# Fitting a two-helix minibinder to the protease Prp

The surface covered by the binder lay mainly on helices of Prp, the ribosomal processing cysteine protease from Thermicanus. It mixed small residues with larger nonpolar ones and included a few charges and adjoining loops.

Target sequence: MVTVKVYRREEGKIAEIEIEGHAGYAPSGQDLVCAGISAVTIGMANAIHQLLGVDPVRRMWKSGFLHFHLPEGITADVEGKIHLLLEAMLLSLRSMEESYGKYIRVIEEMSER

Starting binder, 74 residues: SEEEAEERLLERVVNILVGASEKFMSLVEEFEESDEVDEESVEEVADNGVEIFEEAFDEIVEILKEEEEEEEES

In silico complex, binder last:
């Protein structure tokens, strides 16, 4: 199962997204869902970098852990575009969750109490 | 208005990504209905799926570049 944890600030804007359990086990159907999640998330990271000149990935673990964050020192215009793109990415992942809920789960979390 | 333009832009981006996800899930379904079930066939289907999303993101980048150019020309 792949878990997508969404951390939002108090104003509701995405602060971080953590994606875990991305690959390395199980039935062929789960392997294909994992490939689709990789394509969406890595593709979005590459698109943000290509379009905005910003790397939204803080750290990638060797076992398919991916961590999105909002980089420091970006303009409000760039930040607004990143928020829009990350929300679109989440909607795509929720669409996958609807079809393959055994293999992917999207969880909203608070980044702080 | 700017609000209408932003809503149309968001809708276009969402439609492209959700559409790509639907195409990929259809590809997975077709594979599961086929007789070929081995690791090489799974990797080939996964590679084809990655191409679907790469094309989707290329389209999104083009759309966002077009919107910026139109704003500058006004």
């Amino acid at each position: 199962m792949v878990t997508v944890k969404v951390y939002r600030r108090e104003e509701g804007k995405i602060a971080e997204i953590e994606i875990e359990g991305h690959a390395g086990y199980a039935p062929s159907g789960q392997d294909l869902v994992c490939a689709g999640i990789s394509a969406v998330t890595i593709g979005m990271a590459n698109a943000i970098h290509q379009l905005l000149g910003v790397d939204p990935v803080r750290r990638m673990w060797k076992s398919g852990f991916l961590h999105f964050h909002l980089p420091e020192g970006i303009t409000a215009d760039v930040e607004g575009k990143i928020h829009l793109l990350l929300e679109a990415m989440l909607l795509s992942l929720r669409s996958m969750e609807e079809s393959y809920g055994k293999y992917i789960r999207v969880i909203e979390e608070m980044s702080e109490r | 208005s700017e609000e209408e333009a932003e809503e149309r832009l968001l809708e276009r981006v969402v439609n492209i990504l959700v559409g790509a996800s639907e195409k990929f899930m259809s590809l997975v379904e077709e594979f599961e209905e086929s007789d070929e079930v081995d690791e090489e066939s799974v990797e080939e289907v996964a590679d084809n799926g990655v191409e679907i999303f790469e094309e989707a993101f290329d389209e999104i980048v083009e759309i966002l570049k077009e919107e910026e150019e139109e704003e500058e020309e006004s």

All structures and outcomes below were computed, and none was confirmed by experiment. Each design was made from the best one so far, called the baseline, and compared with it.

## Design 1: V61K

Lysine replaced V61 in binder helix 2. The valine's partners were unknown because the starting binder could not be placed reliably on Prp. After V61K, the binder was predicted to hold on about as tightly as the baseline. Its placement remained uncertain, and the replacement was not kept.

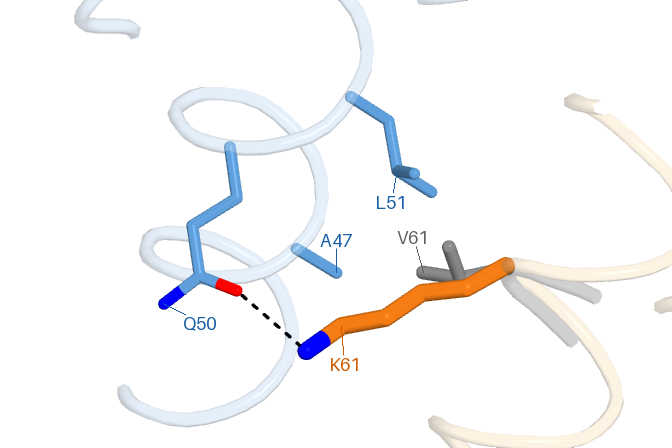
V61K is shown with the old side chain in gray, the new one in orange, and target A47, Q50 and L51 in blue. The close-ups each come from a single predicted structure, whose polar contacts are dashed; some don't hold up in repeat predictions, and the text doesn't count them.

## Design 2: E32L and V61Y

Leucine replaced the acidic E32 in helix 1, and tyrosine replaced V61, both at positions without established contacts. Predicted binding was lower. No dependable structure emerged to explain why, and both replacements were dropped.

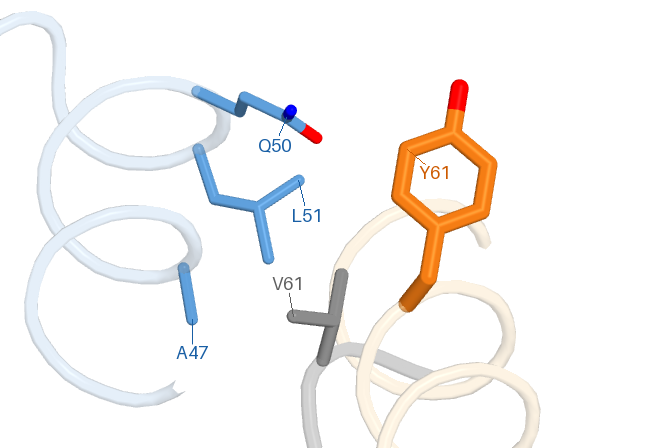
V61Y is shown with target A47, Q50 and L51.

## Design 3: L17I, S21R and E68K

Helix 1 received isoleucine at 17 and arginine at 21, while E68K reversed a charge in helix 2. The original contacts were again unknown. The computed effect on binding was a reduction. The complex stayed unresolved, and the starting sequence remained the baseline.

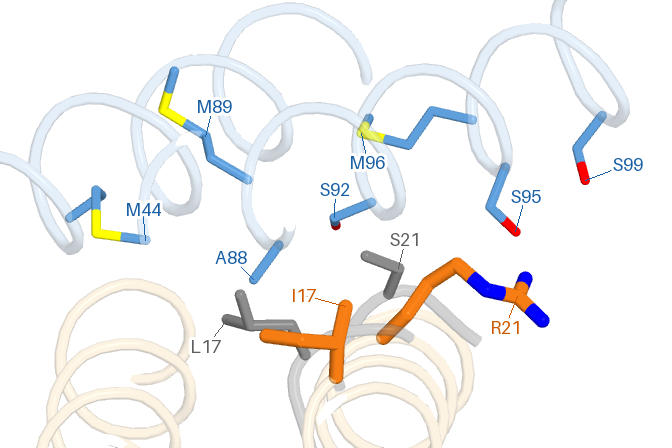
S21R and L17I are shown with target M44, A88, M89, S92, S95, M96 and S99.

## Design 4: S21L and V42R

The small, polar S21 became leucine, and V42 in helix 2 became arginine. Neither had known partners. The binder was predicted to grip more tightly and became the baseline.

It now occupied a defined site, with L21 against target V40, S92 and M96, and R42 against target L32. Leucine plausibly supplied a hydrophobic anchor, although its contribution could not be separated from the arginine's.

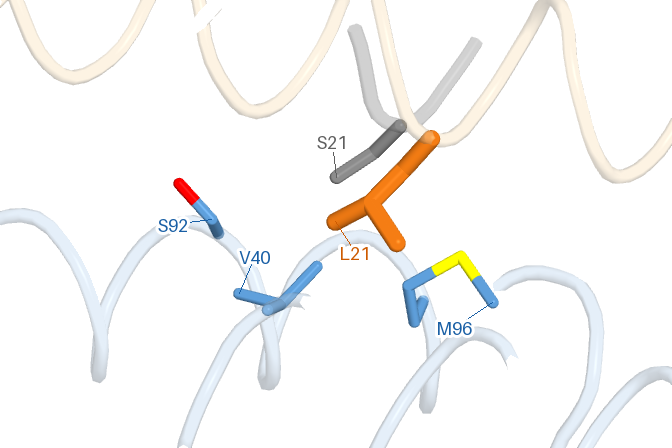
S21L is shown with target V40, S92 and M96.

## Design 5: L10Y

Tyrosine replaced L10, which lay in helix 1 against target L84, A88 and L91. Modelled binding was lower, and the binder's position became uncertain again. The larger, more polar ring may have fitted poorly in this baseline, so leucine stayed.

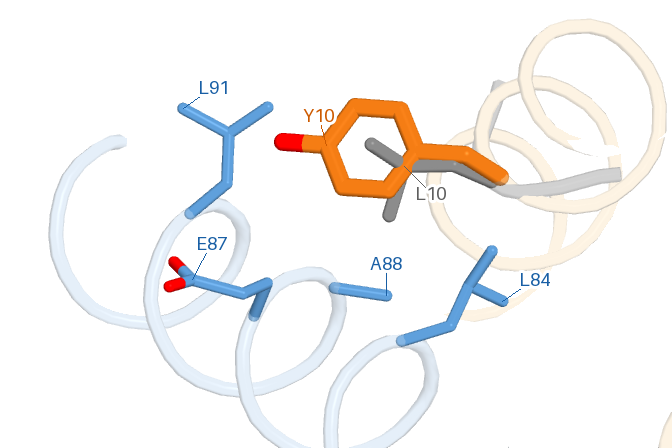
L10Y is shown with target L84, E87, A88 and L91.

## Design 6: L64M

Methionine replaced L64, a helix 2 residue touching target L51 and L85. The predicted effect on binding was a large improvement, and M64 was carried forward.

M64 kept both partners and also reached target K81. Elsewhere, binder L17 met target A88, and binder E68 formed a salt bridge with target K81. The flexible, unbranched methionine probably let the helices settle better against Prp.

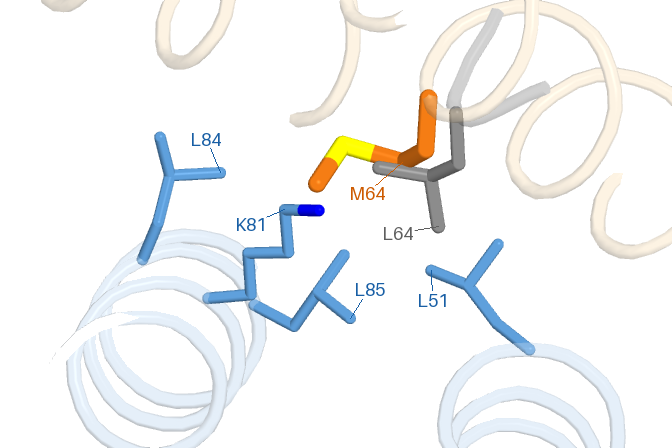
L64M is shown with target L51, K81, L84 and L85.

## Design 7: L17K and F31L

In helix 1, lysine replaced L17, which touched target A88 and S92, and leucine replaced F31, which touched target S28 and L32. The binder was predicted to hold on far more loosely, and the design was discarded. No reliable placement remained. Burying a charge at 17 was a likely cost, though losing the aromatic ring may also have mattered.

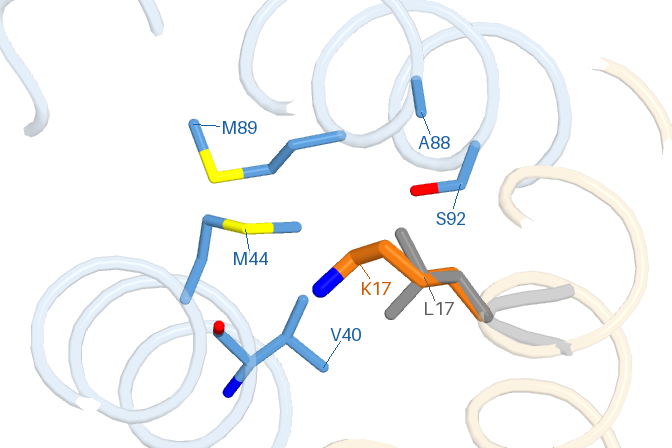
L17K is overlaid on the earlier design's pose, with target V40, M44, A88, M89 and S92.

## Design 8: L10I, L21V and E32N

Three helix 1 residues changed. L10 had contacted target L84, E87, A88 and L91; L21, target V40, S92 and M96; and E32, target G29. Computed binding was lower, so the baseline stood.

I10 retained only target L84, V21 retained only target M96, and N32 just grazed target G29. Binder E29 also lost its hydrogen bond to target Y100. Isoleucine and valine branch close to the backbone and may have lacked leucine's reach.

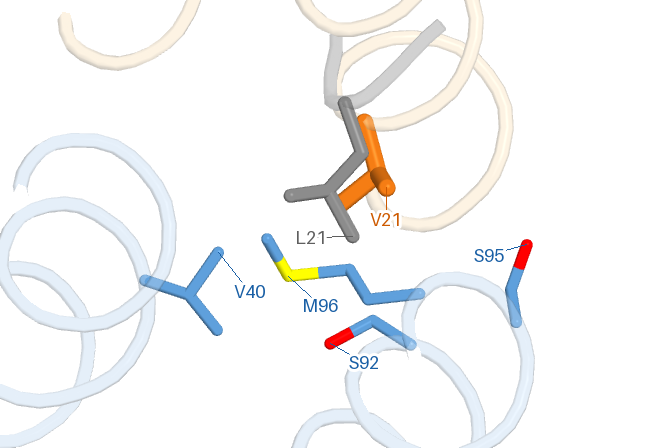
L21V is shown with target V40, S92, S95 and M96.

## Design 9: L17G, F31L and E32Q

Glycine removed the L17 side chain from target A88 and S92. Leucine replaced F31, beside target S28 and L32, and glutamine replaced E32, beside target G29. The predicted effect on binding was a large reduction, and nothing was kept. The binder had no clear seat, perhaps because glycine both leaves a cavity and destabilizes helices, although the other replacements could have contributed.

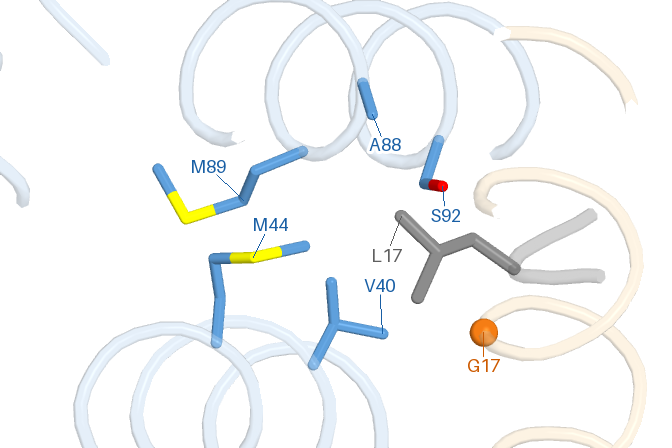
L17G is shown with target V40, M44, A88, M89 and S92.

## Design 10: L10H, F24I and M25W

Along helix 1, histidine replaced L10 at target L84, E87, A88 and L91. Isoleucine replaced F24 at target L32 and G36, and tryptophan replaced M25 at target V33, M96 and Y100. The modelled hold was far looser, and the baseline was retained. Reshaping three packing residues together probably spoiled the fit, but no trustworthy complex showed how.

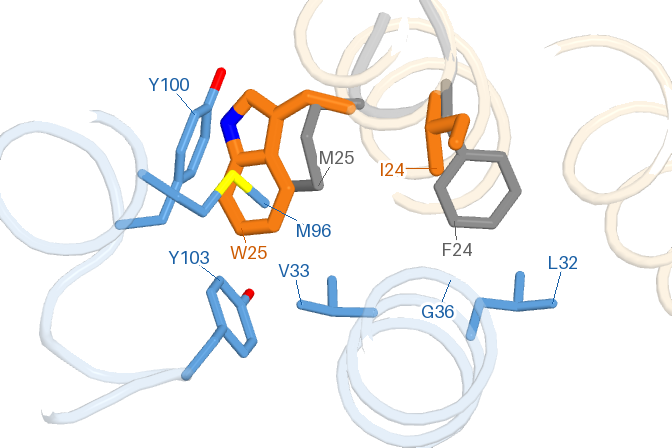
M25W and F24I are overlaid on the earlier design's pose, with target L32, V33, G36, M96, Y100 and Y103.

## Design 11: L17K, V18I and R42I

Lysine again replaced L17 at target A88 and S92. Isoleucines replaced V18, which touched target S92, and R42, which touched target L32. Predicted binding was far lower, with no settled placement, and the design was dropped. This second loss with L17K, now without F31L, strengthened the suspicion that a charge was unwelcome there.

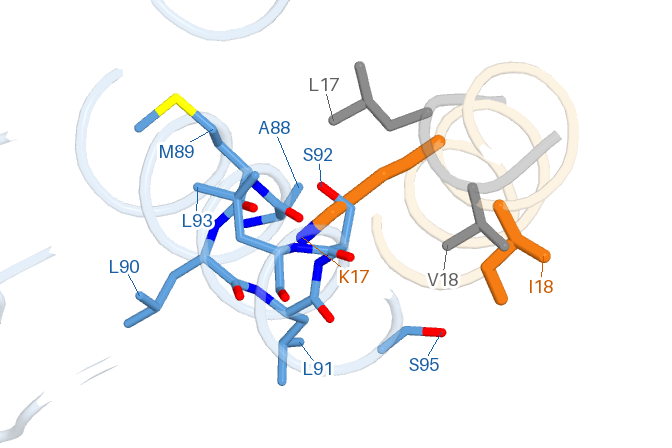
L17K and V18I are overlaid on the earlier design's pose, with target residues including A88, L91 and S92.

## Design 12: F24Y and K65R

F24, against target L32 and G36, gained a hydroxyl group, and K65 in helix 2, against target L51, became arginine. The computed effect on binding was an improvement, and both replacements entered the baseline.

Both residues kept their partners, and Y24 added a hydrogen bond to the backbone of target L32. That bond offered a plausible, though not isolated, explanation. Binder V28 and E32 also gained target Y25, while L21 lost target M96 and M25 lost target V33.

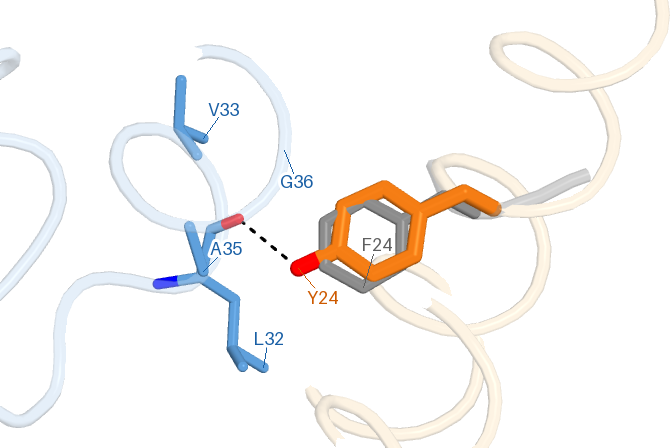
F24Y is shown with target L32, V33, A35 and G36.

## Design 13: L10Y and V61K

Two earlier replacements returned together. L10 now touched target L84, E87 and A88, and V61 touched target A47 and Q50. The binder was predicted to hold on about as tightly as the baseline, which stayed unchanged.

Y10 added target L91, while K61 lay against target A47 and L51 and hydrogen-bonded to Q50. These extra contacts brought no clear benefit. Tyrosine may have been better tolerated in this background, or offset by the lysine.

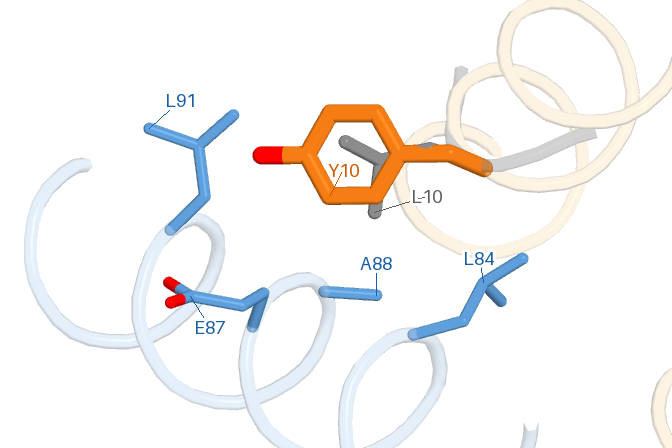
L10Y is shown with target L84, E87, A88 and L91.

## Design 14: V13I, E32L and E73A

In helix 1, isoleucine replaced V13 at target A88, and leucine replaced E32 at target Y25. Alanine replaced E73, which had no lasting partner at the end of helix 2. Modelled binding was higher, and all three were kept.

I13 stayed on target A88, binder L32 rested on target S28 and G29, and A73 remained free. Binder L10 regained target L91, and M25 regained target V33, though V28 lost target Y25. Better nonpolar packing along helix 1 was a possible cause.

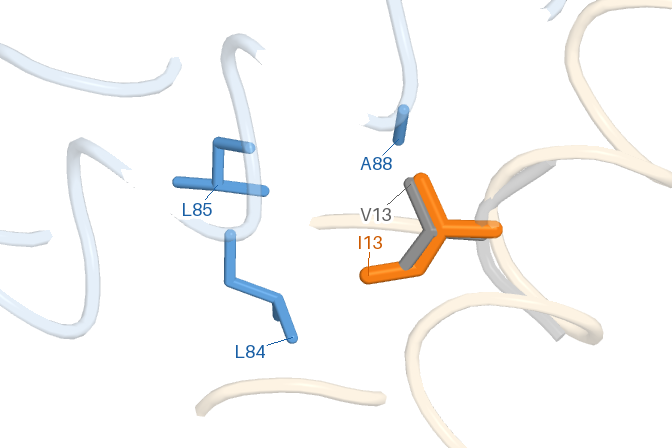
V13I is shown with target L84, L85 and A88.

## Design 15: L21F and F31Y

Phenylalanine replaced L21 at target V40 and S92, and tyrosine replaced F31 at target L32. The predicted effect on binding was neutral, and neither was adopted.

Y31 kept its partner, but F21 switched to target G36, I37, M96 and Y100. Binder L17 lost target A88, M25 lost target M96, and E29 lost its hydrogen bond to target Y100. The gains and losses apparently cancelled.

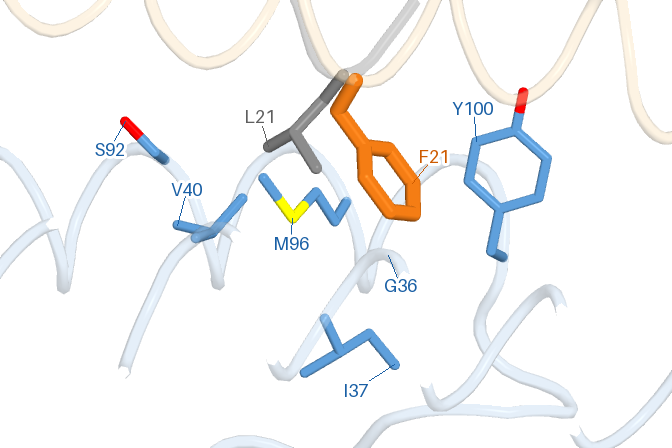
L21F is shown with target G36, I37, V40, S92, M96 and Y100.

## Design 16: G49R, V61K and E68M

In helix 2, arginine replaced G49, which lacked a consistent partner, and lysine replaced V61 at target A47, Q50 and L51. Methionine replaced E68, which paired with target K81 but lay near the like-charged D77. The binder was predicted to hold on more tightly, and all three were kept.

R49 reached target A35 and A39, and K61 hydrogen-bonded to target Q50. M68 lay against target L52 and K81, while binder E71 took over the salt bridge, itself near target D77. Since V61K had brought no gain before, the new packing at 49 or 68 seemed the likelier cause.

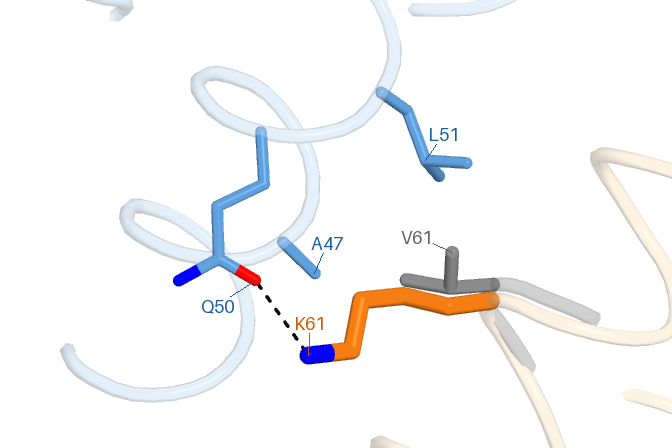
V61K is shown with target A47, Q50 and L51.

## The resulting binder and the preferences of Prp

Design 16 was the best overall, with a confidently modelled interface and far better predicted binding than the start.

Final sequence: SEEEAEERLLERIVNILVGALEKYMSLVEEFLESDEVDEESREEVADNRVEIFEEAFDEIKEIMREEMEEEEAS

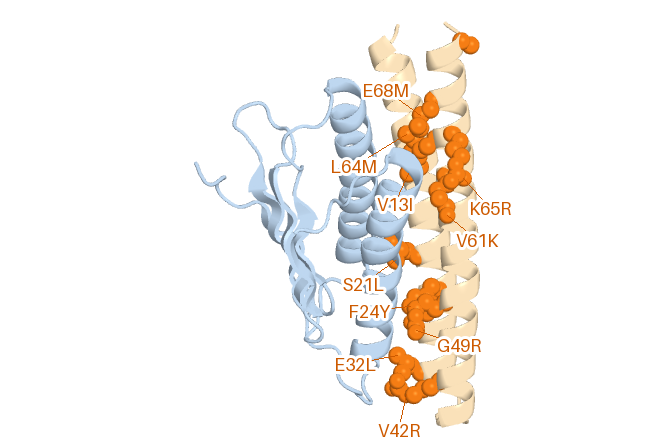
The final complex shows the target in pale blue, the binder in pale orange, and side chains changed from the start as orange spheres.

The predictions favored a nonpolar stripe on binder helix 1, with L10, I13, V14, L17, V18, L21 and M25 covering the target from A88 to Y100. Leucine suited positions 10, 17 and 21. Around target L32, they favored a hydrogen-bonding tyrosine at binder 24, an aromatic ring at 31, and arginine at 42, which ultimately paired with target D31 and bonded to the backbone of target A26.

On helix 2, binder F53 and F57 covered the region around target V40, and long side chains at 49, 61, 65 and 68 extended the interface. Methionine at 64, against target L51, K81 and L85, had the clearest support, being the only gain from a lone replacement.

The predictions argued against lysine or glycine at binder 17, against branching near the backbone at 10, 17 or 21, and against reshaping 10, 24 and 25 together, although each warning came from combined replacements.